# Antibody variants against a C2 domain-containing protein from Adineta steineri

The surface covered by this antibody Fv lay on a C2 domain-containing protein from Adineta steineri. It ran from a short helix into the following strand and took in residues near both ends of the target chain, mixing acidic side chains with nonpolar ones.

Target sequence: MPTGTLEVIIAEGRRLKDKDTVGQSDPYVEIYLHHKYKQRTTTIQNTNDPVWNERFTFNLHPKDDTIHFDVYDSDVGGKDAIGNGKVKLKHVFDDGKFDDWVKLPAHLGLSNHGDIHVIMTFTPS

Starting heavy and light chains: VH: QVQLQESGPGLVKPSETLSLTCTVSGFSYSGRGAHWVRQAPGKGLEWLGVIYGSGSTDYNTPFTSRLTISVDTSKNQFSLKLSSVTAADTAVYYCARPIMKPFAHWGQGTLVTVSS VL: EIVLTQSPDFQSVTPKEKVTITCRASQSVGSLLHWYQQKPDQSPKLLIKHASTLESGIPSRFSGSGSGTDFTLTINSLEAEDAATYYCQQSFQSPYTFGQGTKLEIK

Predicted complex (target, then binder):
């Protein structure tokens, strides 16, 4: 795995719902390469279709192979995610840029709990 | 083994729309950029644009008003439409895929001639 | 837009000679400069990636050097099959531009 800098933009979400919850969420996204070192977006209140456009920077190490996106509803007391997305960094390295909707599979994989638009740029060091 | 193959009409009349398809085989197309490059006869290489899995595009400045790139991920295909063509658009058209930034994979190219 | 200017535009060369082709960028592209070979009626073929890394399967007589704005492709002992047009290309920022090309012919 190459080393370098990964710029991550969390642009927006769509159709973000927590399980069978009725109404609108207060969503935010946690982003990490490793569980113990996470960054997060701000919370957007009262929407299932948030717009964040927030930028984060990560230093890549040779062992890093996957970036994670855990989406939460801050209105919910427990720490159960609305959904968990991930992207293999190999997909970013080939183009030097990743720009897609990252799906957030539902529990048991029966339906999606929406997706988030993620833009990533890799700069080798 | 990744392979790219351009297809489409070889002859297009002036003022009409040039339409090409690139079929990709040998890997699952998802989230990656699909690029088009062209080369007029006897001339150099010209990058036209790219589309990403989000549907986002980036077009070279001279083409922003005439170029549309689209993707059908279910068919592993992406396409190029160039409207209002003139003789200056006569070229070999390539689709290309980067690996670690440079274009490591190229289609064989398809010549499109713009003529009455 | 980043303009890449190659020199020379054309060179007629004798086999076994050393050939040097330069590429100058209008602004720094770091090491994100690549070299392609194109023979008549063929697709471009990647030779050198990231300024100096030889692509797999390319003969060792090809080499690349440089960083920032000034780059060089070298063919240390020209062979007849090296008659082709050579392009530099930057992947630093969109639009991802190519140099105008350098045509090598055999004397």
């Amino acid at each position: 795995m190459p080393t370098g800098t990964l710029e991550v933009i969390i642009a927006e979400g769509r159709r973000l719902k927590d399980k069978d919850t009725v109404g609108q969420s207060d969503p935010y996204v946690e982003i990490y390469l490793h569980h113990k070192y996470k960054q997060r977006t701000t919370t957007i209140q009262n929407t299932n279709d948030p717009v964040w456009n927030e930028r984060f920077t990560f230093n890549l190490h040779p062992k890093d192979d996957t970036i994670h996106f855990d989406v939460y509803d801050s209105d919910v007391g427990g720490k159960d995610a609305i959904g968990n997305g991930k992207v293999k960094l190999k997909h970013v390295f080939d183009d030097g840029k990743f720009d897609d909707w990252v799906k957030l599979p539902a529990h048991l994989g029966l339906s999606n709990h929406g997706d988030i638009h993620v833009i990533m740029t890799f700069t080798p060091s | 083994q990744v392979q790219l193959q351009e297809s489409g009409p070889g002859l297009v009349k002036p003022s009409e729309t040039l339409s090409l398809t690139c079929t990709v085989s040998g890997f699952s197309y998802s989230g990656r950029g699909a690029h088009w490059v062209r080369q007029a006869p006897g001339k150099g290489l010209e990058w036209l644009g790219v589309i990403y899995g989000s549907g986002s595009t980036d077009y070279n400045t001279p083409f922003t008003s005439r170029l549309t790139i689209s993707v059908d991920t279910s068919k592993n295909q992406f396409s190029l439409k160039l409207s209002s063509v003139t003789a200056a658009d006569t070229a070999v058209y390539y689709c290309a895929r980067p690996i670690m930034k440079p274009f490591a994979h190229w289609g064989q190219g398809t010549l499109v001639t713009v003529s009455s | 837009e980043i303009v890449l200017t190659q020199s020379p535009d054309f060179q007629s060369v004798t086999p076994k000679e050393k050939v040097t082709i330069t590429c100058r960028a209008s602004q720094s592209v770091g090491s994100l400069l690549h070299w392609y070979q194109q023979k008549p009626d063929q697709s471009p073929k990647l030779l050198i990636k990231h300024a100096s890394t030889l692509e797999s399967g390319i003969p060792s007589r090809f080499s690349g050097s440089g960083s920032g704005t000034d780059f060089t492709l070298t063919i240390n002992s020209l062979e007849a099959e090296d008659a082709a047009t050579y392009y530099c290309q930057q992947s630093f920022q969109s639009p991802y531009t190519f140099g105008q090309g350098t045509k090598l012919e055999i004397k």

Residues were numbered sequentially along each chain, with no antibody numbering scheme. Every structure and every effect on binding came from computation, and none was measured. In each trial, a script made an edit to the current lead, meaning the best design so far, and the variant was compared with that lead.

## Heavy CDR3 and the target helix

Trial 1 made the edit K101M in heavy CDR3. The starting design could not be placed reliably on the target, so no contacts could be assigned to the lysine. The variant was predicted to bind far better and became the current lead. Heavy M101 formed a backbone-to-backbone hydrogen bond with target D94 and rested against target G96 and P124. Glycine and proline offer no charge to balance a lysine, so a flexible, nonpolar side chain probably suited this spot better.

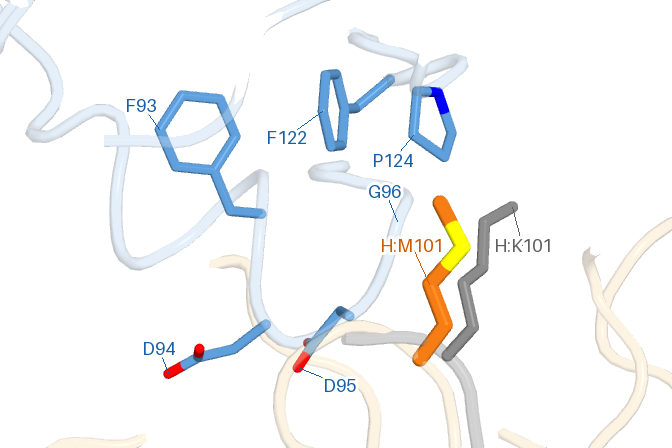
Heavy K101M, with the old side chain in gray, the new one in orange and target residues, including D94, G96 and P124, in blue. In every panel, a dashed line is a polar contact in that particular model; the description keeps to bonds found in a majority of the models.

Next door, heavy M100 lay against target P2 and F93, and its backbone was hydrogen-bonded to that of target D94. Trial 2 changed it with M100I. Predicted binding was far worse, and methionine stayed. The variant had no dependable placement from which to read contacts. Isoleucine is also hydrophobic, but it is shorter and branches close to the backbone, so it may have failed to reach the nonpolar patch or crowded the hydrogen bond.

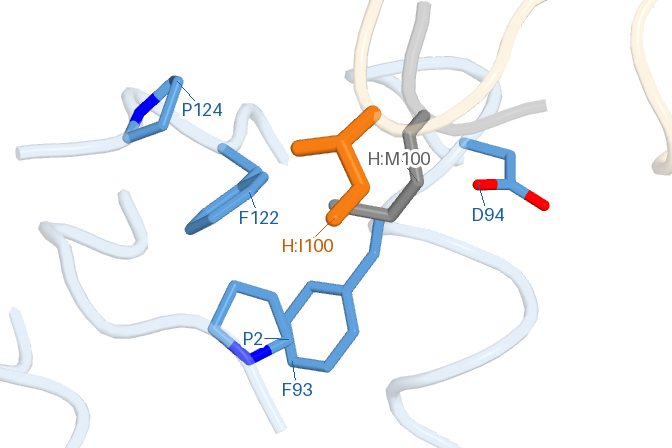
Heavy M100I, shown with target P2, F93, D94, F122 and P124.

## Heavy CDR1 and CDR2 along the helix and strand

Trial 3 introduced heavy G31N in CDR1, where the glycine backbone had hydrogen-bonded to target D99 and D100. This design was predicted to bind worse and was set aside. Heavy N31 only grazed target D100, and heavy R32 lost its contact with target H91. Asparagine may have shifted the loop unfavorably, although the contacts did not establish which loss, if any, was responsible.

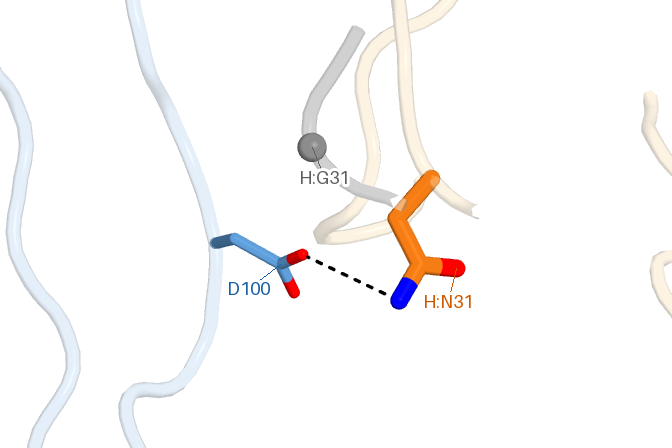
Heavy G31N near target D100, with the earlier binder superimposed on the variant's pose.

In CDR2, heavy S54 nestled against target D99 and D100 and hydrogen-bonded to both, including a backbone-to-backbone bond with D99. Trial 4 tested heavy S54N, which was predicted to bind far worse and was not kept. Asparagine still hydrogen-bonded to target D99 and touched D100, and heavy R97 gained a salt bridge with target D95. However, neither heavy G53 nor heavy N54 retained its backbone pairing with target D99. The small serine probably let the loop lie close along the strand, an arrangement that the new polar contacts did not replace.

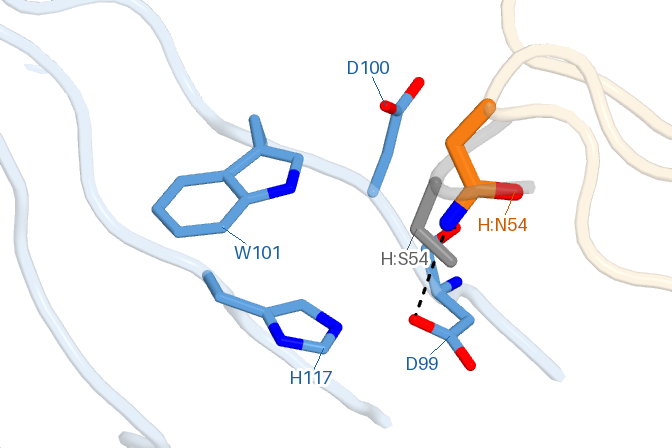
Heavy S54N, shown with target D99, D100, W101 and H117.

Trial 5 made heavy R32L, replacing an arginine that had formed a salt bridge with target D94 and leaned on target H91 and D95. The leucine variant was predicted to bind worse, so arginine remained. The binder adopted a different pose, with heavy L32 against target K97. A long, positively charged side chain likely helped hold CDR1 over the acidic helix, which leucine had no charge to do.

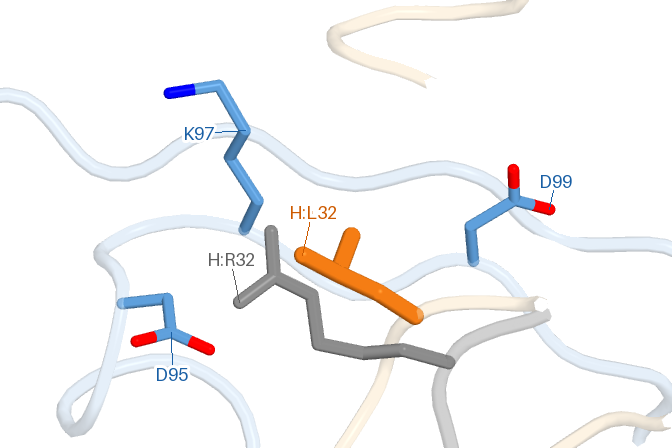
Heavy R32L with target D95, K97 and D99, the earlier binder overlaid on the variant's pose.

## Heavy CDR3 and CDR2 across target F93 to D99

Trial 6 returned to the methionine that touched target P2 and F93 and the backbone of D94, this time with heavy M100R. The variant was predicted to bind far worse and was dropped. No credible complex emerged. Although acidic residues were nearby, the methionine side chain had faced nonpolar ones, where burying a charge would probably be costly. Together with the isoleucine result, this suggested that both shape and nonpolar character mattered here.

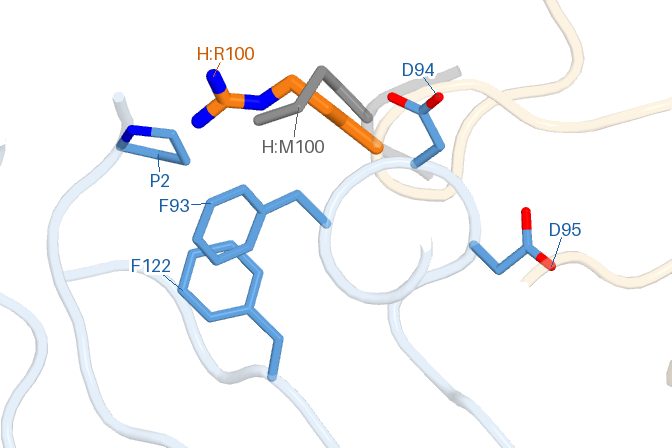
Heavy M100R, overlaid on the earlier design's pose, with target P2, F93, D94, D95 and F122.

Heavy G53 shared a backbone-to-backbone hydrogen bond with target D99, and trial 7 gave it a side chain through G53R. Binding was predicted to be far worse, leaving the current lead unchanged. The variant's position on the target was too uncertain to interpret. Glycine allows close approach and tight turns, so a bulky arginine may have pushed CDR2 off the strand or distorted the loop, despite a charge complementary to the nearby aspartates.

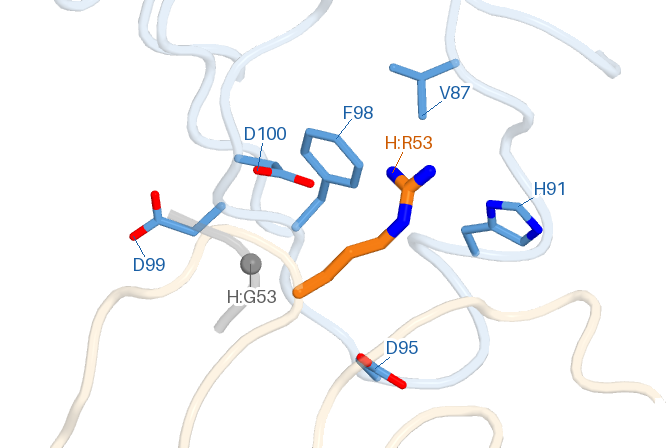
Heavy G53R, placed in the earlier design's pose, among target residues including H91, F98, D99 and D100.

Trial 8 applied heavy P98L to a CDR3 proline that sat against target D94 and D95. The resulting design was predicted to bind far worse and was not carried forward. It gave no trustworthy pose, so the cause remained uncertain. One possibility was that the forked end of leucine fitted poorly between the loop and the target helix.

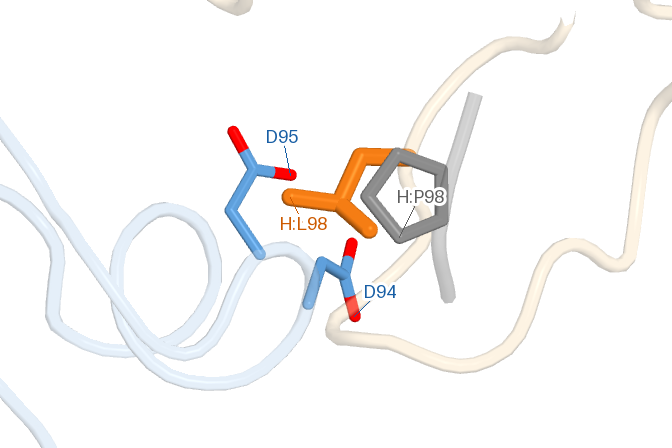
Heavy P98L beside target D94 and D95, with the variant superimposed on the earlier design's pose.

The adjacent heavy I99 made only glancing contact with target D94. With heavy I99T, trial 9 was predicted to bind about as well as the current lead, which kept its isoleucine. Threonine settled more closely against target D94 without an evident benefit. Both side chains branch next to the backbone, and the position appeared to tolerate a smaller, more polar version of that shape.

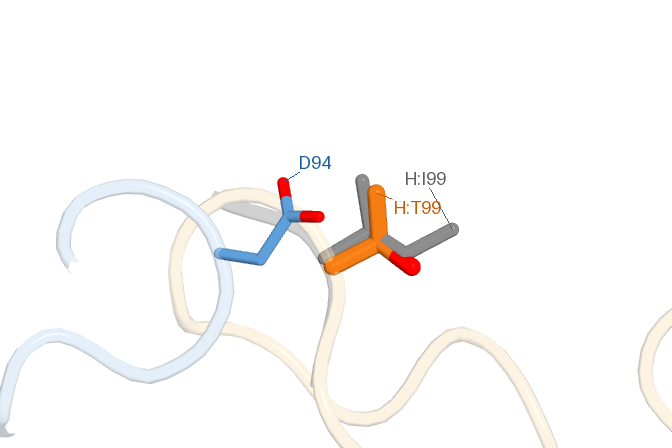
Heavy I99T, shown next to target D94.

## Heavy CDR1 and CDR2 beside target K97 to D100

Trial 10 tested heavy G31Y at the glycine whose backbone bonded to target D99 and D100. Predicted binding was essentially unchanged, and glycine was retained. Like asparagine before it, tyrosine merely brushed target D100. The glycine's hydrogen bonds therefore seemed dispensable, and size alone could not explain the asparagine result. The contact between heavy R32 and target H91 was lost only with asparagine, which may have accounted for the difference.

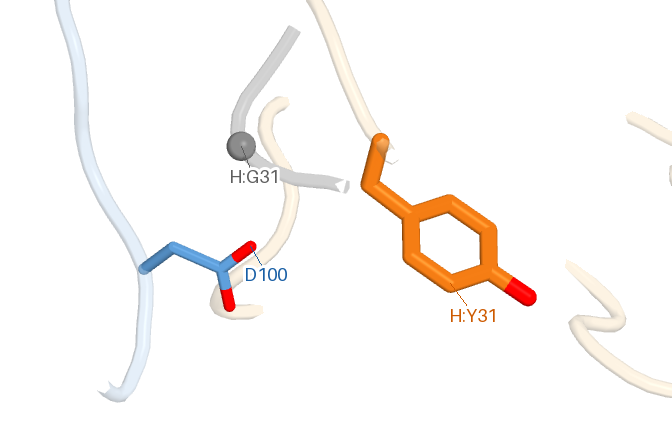
Heavy G31Y and target D100, with the earlier binder laid over the variant's pose.

In trial 11, heavy Y52N replaced a CDR2 tyrosine that lay across target K97 and D99. The variant was predicted to bind far worse, and tyrosine stayed. No reliable binding arrangement was found. An aromatic ring offers a broad face to the hydrocarbon part of a lysine, and the small, polar asparagine probably could not supply that packing.

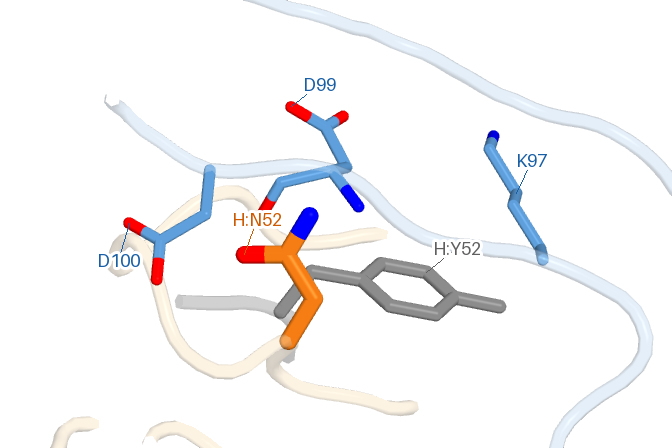
Heavy Y52N, set into the earlier design's pose, with target K97, D99 and D100.

Heavy S30 had only faint contact with target H91, F98 and D100 before trial 12 removed its hydroxyl through S30A. This variant was predicted to bind worse and was discarded. Alanine made no persistent contact with the target. The hydroxyl may have supported the shape of CDR1, but such light contacts did not clearly explain the result.

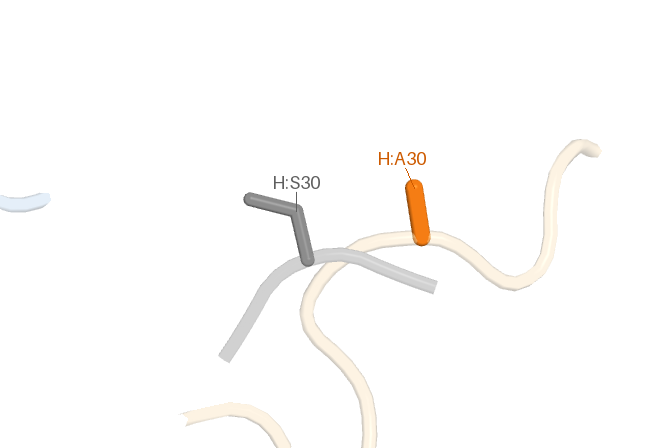
Heavy S30A, with the earlier binder overlaid on the variant's pose and no target residue near enough to draw.

## The flanks of heavy CDR3

Trial 13 made heavy P98M at the proline resting on target D94 and D95. The design was predicted to bind better and became the current lead, now carrying heavy P98M/K101M. Heavy M98 lay against target D95, heavy H35 gained a hydrogen bond to that same aspartate, and heavy R32 added packing against target D94. Meanwhile, heavy M101 and light L32 lost their packing against target P124. Since leucine had fared so differently, the likely advantage was an unbranched chain that could bend to fit beside the helix and let neighboring residues engage it.

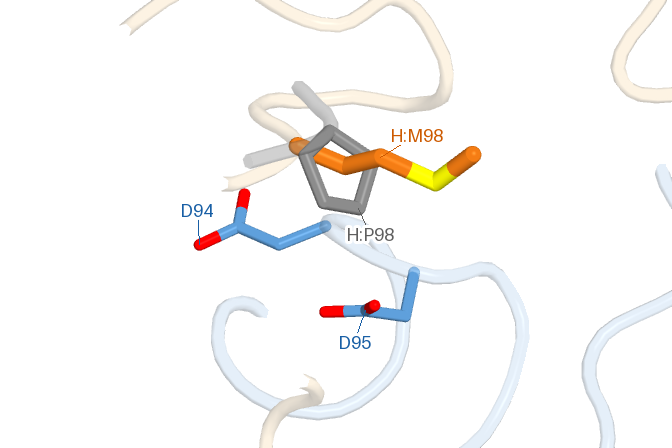
Heavy P98M, shown with target D94 and D95.

Trial 14 introduced heavy P102A at a proline with no lasting target contact. Better binding was predicted, and the edit joined the current lead. Alanine had no lasting contact either, but the interface shifted elsewhere. Heavy R32 gained a salt bridge with target D95, heavy S54 gained a hydrogen bond to the backbone of target D99, and light L32 returned to target P124. Heavy G31 gave up its hydrogen bonds to target D99 and D100, and heavy R32 lost its packing against target D94 while keeping that salt bridge. Removing the proline's backbone constraint may have let CDR3 relax and the other loops seat more favorably.

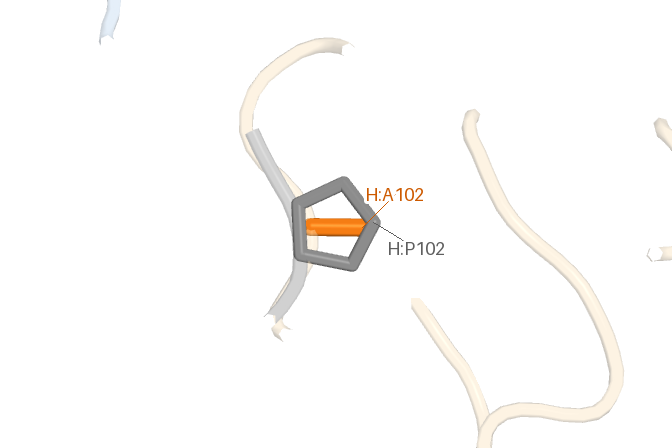
Heavy P102A, with no target residue close enough to be shown.

## The interface as a whole

The best design overall carried heavy P98M/K101M/P102A and was predicted to bind far better than the start, with a confidently modelled interface.

Its heavy and light chains: VH: QVQLQESGPGLVKPSETLSLTCTVSGFSYSGRGAHWVRQAPGKGLEWLGVIYGSGSTDYNTPFTSRLTISVDTSKNQFSLKLSSVTAADTAVYYCARMIMMAFAHWGQGTLVTVSS VL: EIVLTQSPDFQSVTPKEKVTITCRASQSVGSLLHWYQQKPDQSPKLLIKHASTLESGIPSRFSGSGSGTDFTLTINSLEAEDAATYYCQQSFQSPYTFGQGTKLEIK

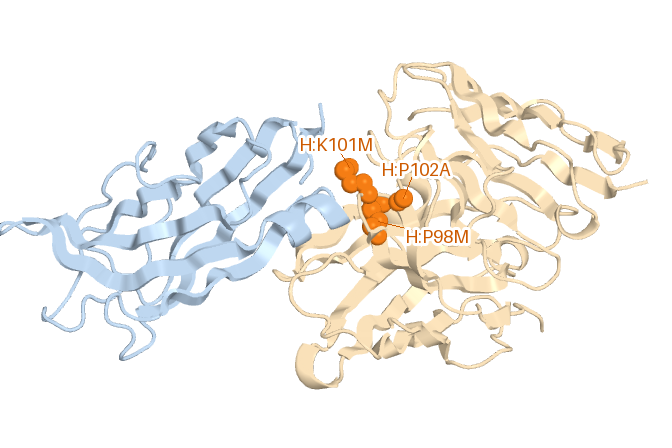
The whole final complex, with the target in pale blue, the binder in pale orange and the side chains of heavy P98M/K101M/P102A as orange spheres.

Around the target helix, the predictions favored a positive charge at heavy R32 to pair with target D94 and D95, supported by backbone hydrogen bonds from heavy G33, M100 and M101. They also favored flexible, unbranched, nonpolar side chains in CDR3: heavy M98 against target D95, heavy M100 against target P2 and F93, and heavy M101 against target G96 and P124. Light L32 shared the contact with target P124, and alanine was preferred to proline at heavy position 102, apparently through an indirect effect.

Along the target strand, the predictions favored an aromatic ring at heavy Y52 over target K97 and D99, with small residues at heavy G53 and S54 to pair with the backbone of target D99. Heavy S56 added a hydrogen bond to that aspartate.

The changes to avoid, by these predictions, were enlarging heavy positions 53 or 54, removing the ring at heavy 52, the charge at heavy 32 or the hydroxyl at heavy 30, and placing a branched side chain at heavy 98 or 100 or a positive charge at heavy 100 or 101. There was more freedom at heavy 99, which accepted threonine, and at heavy 31, which accepted tyrosine but not asparagine.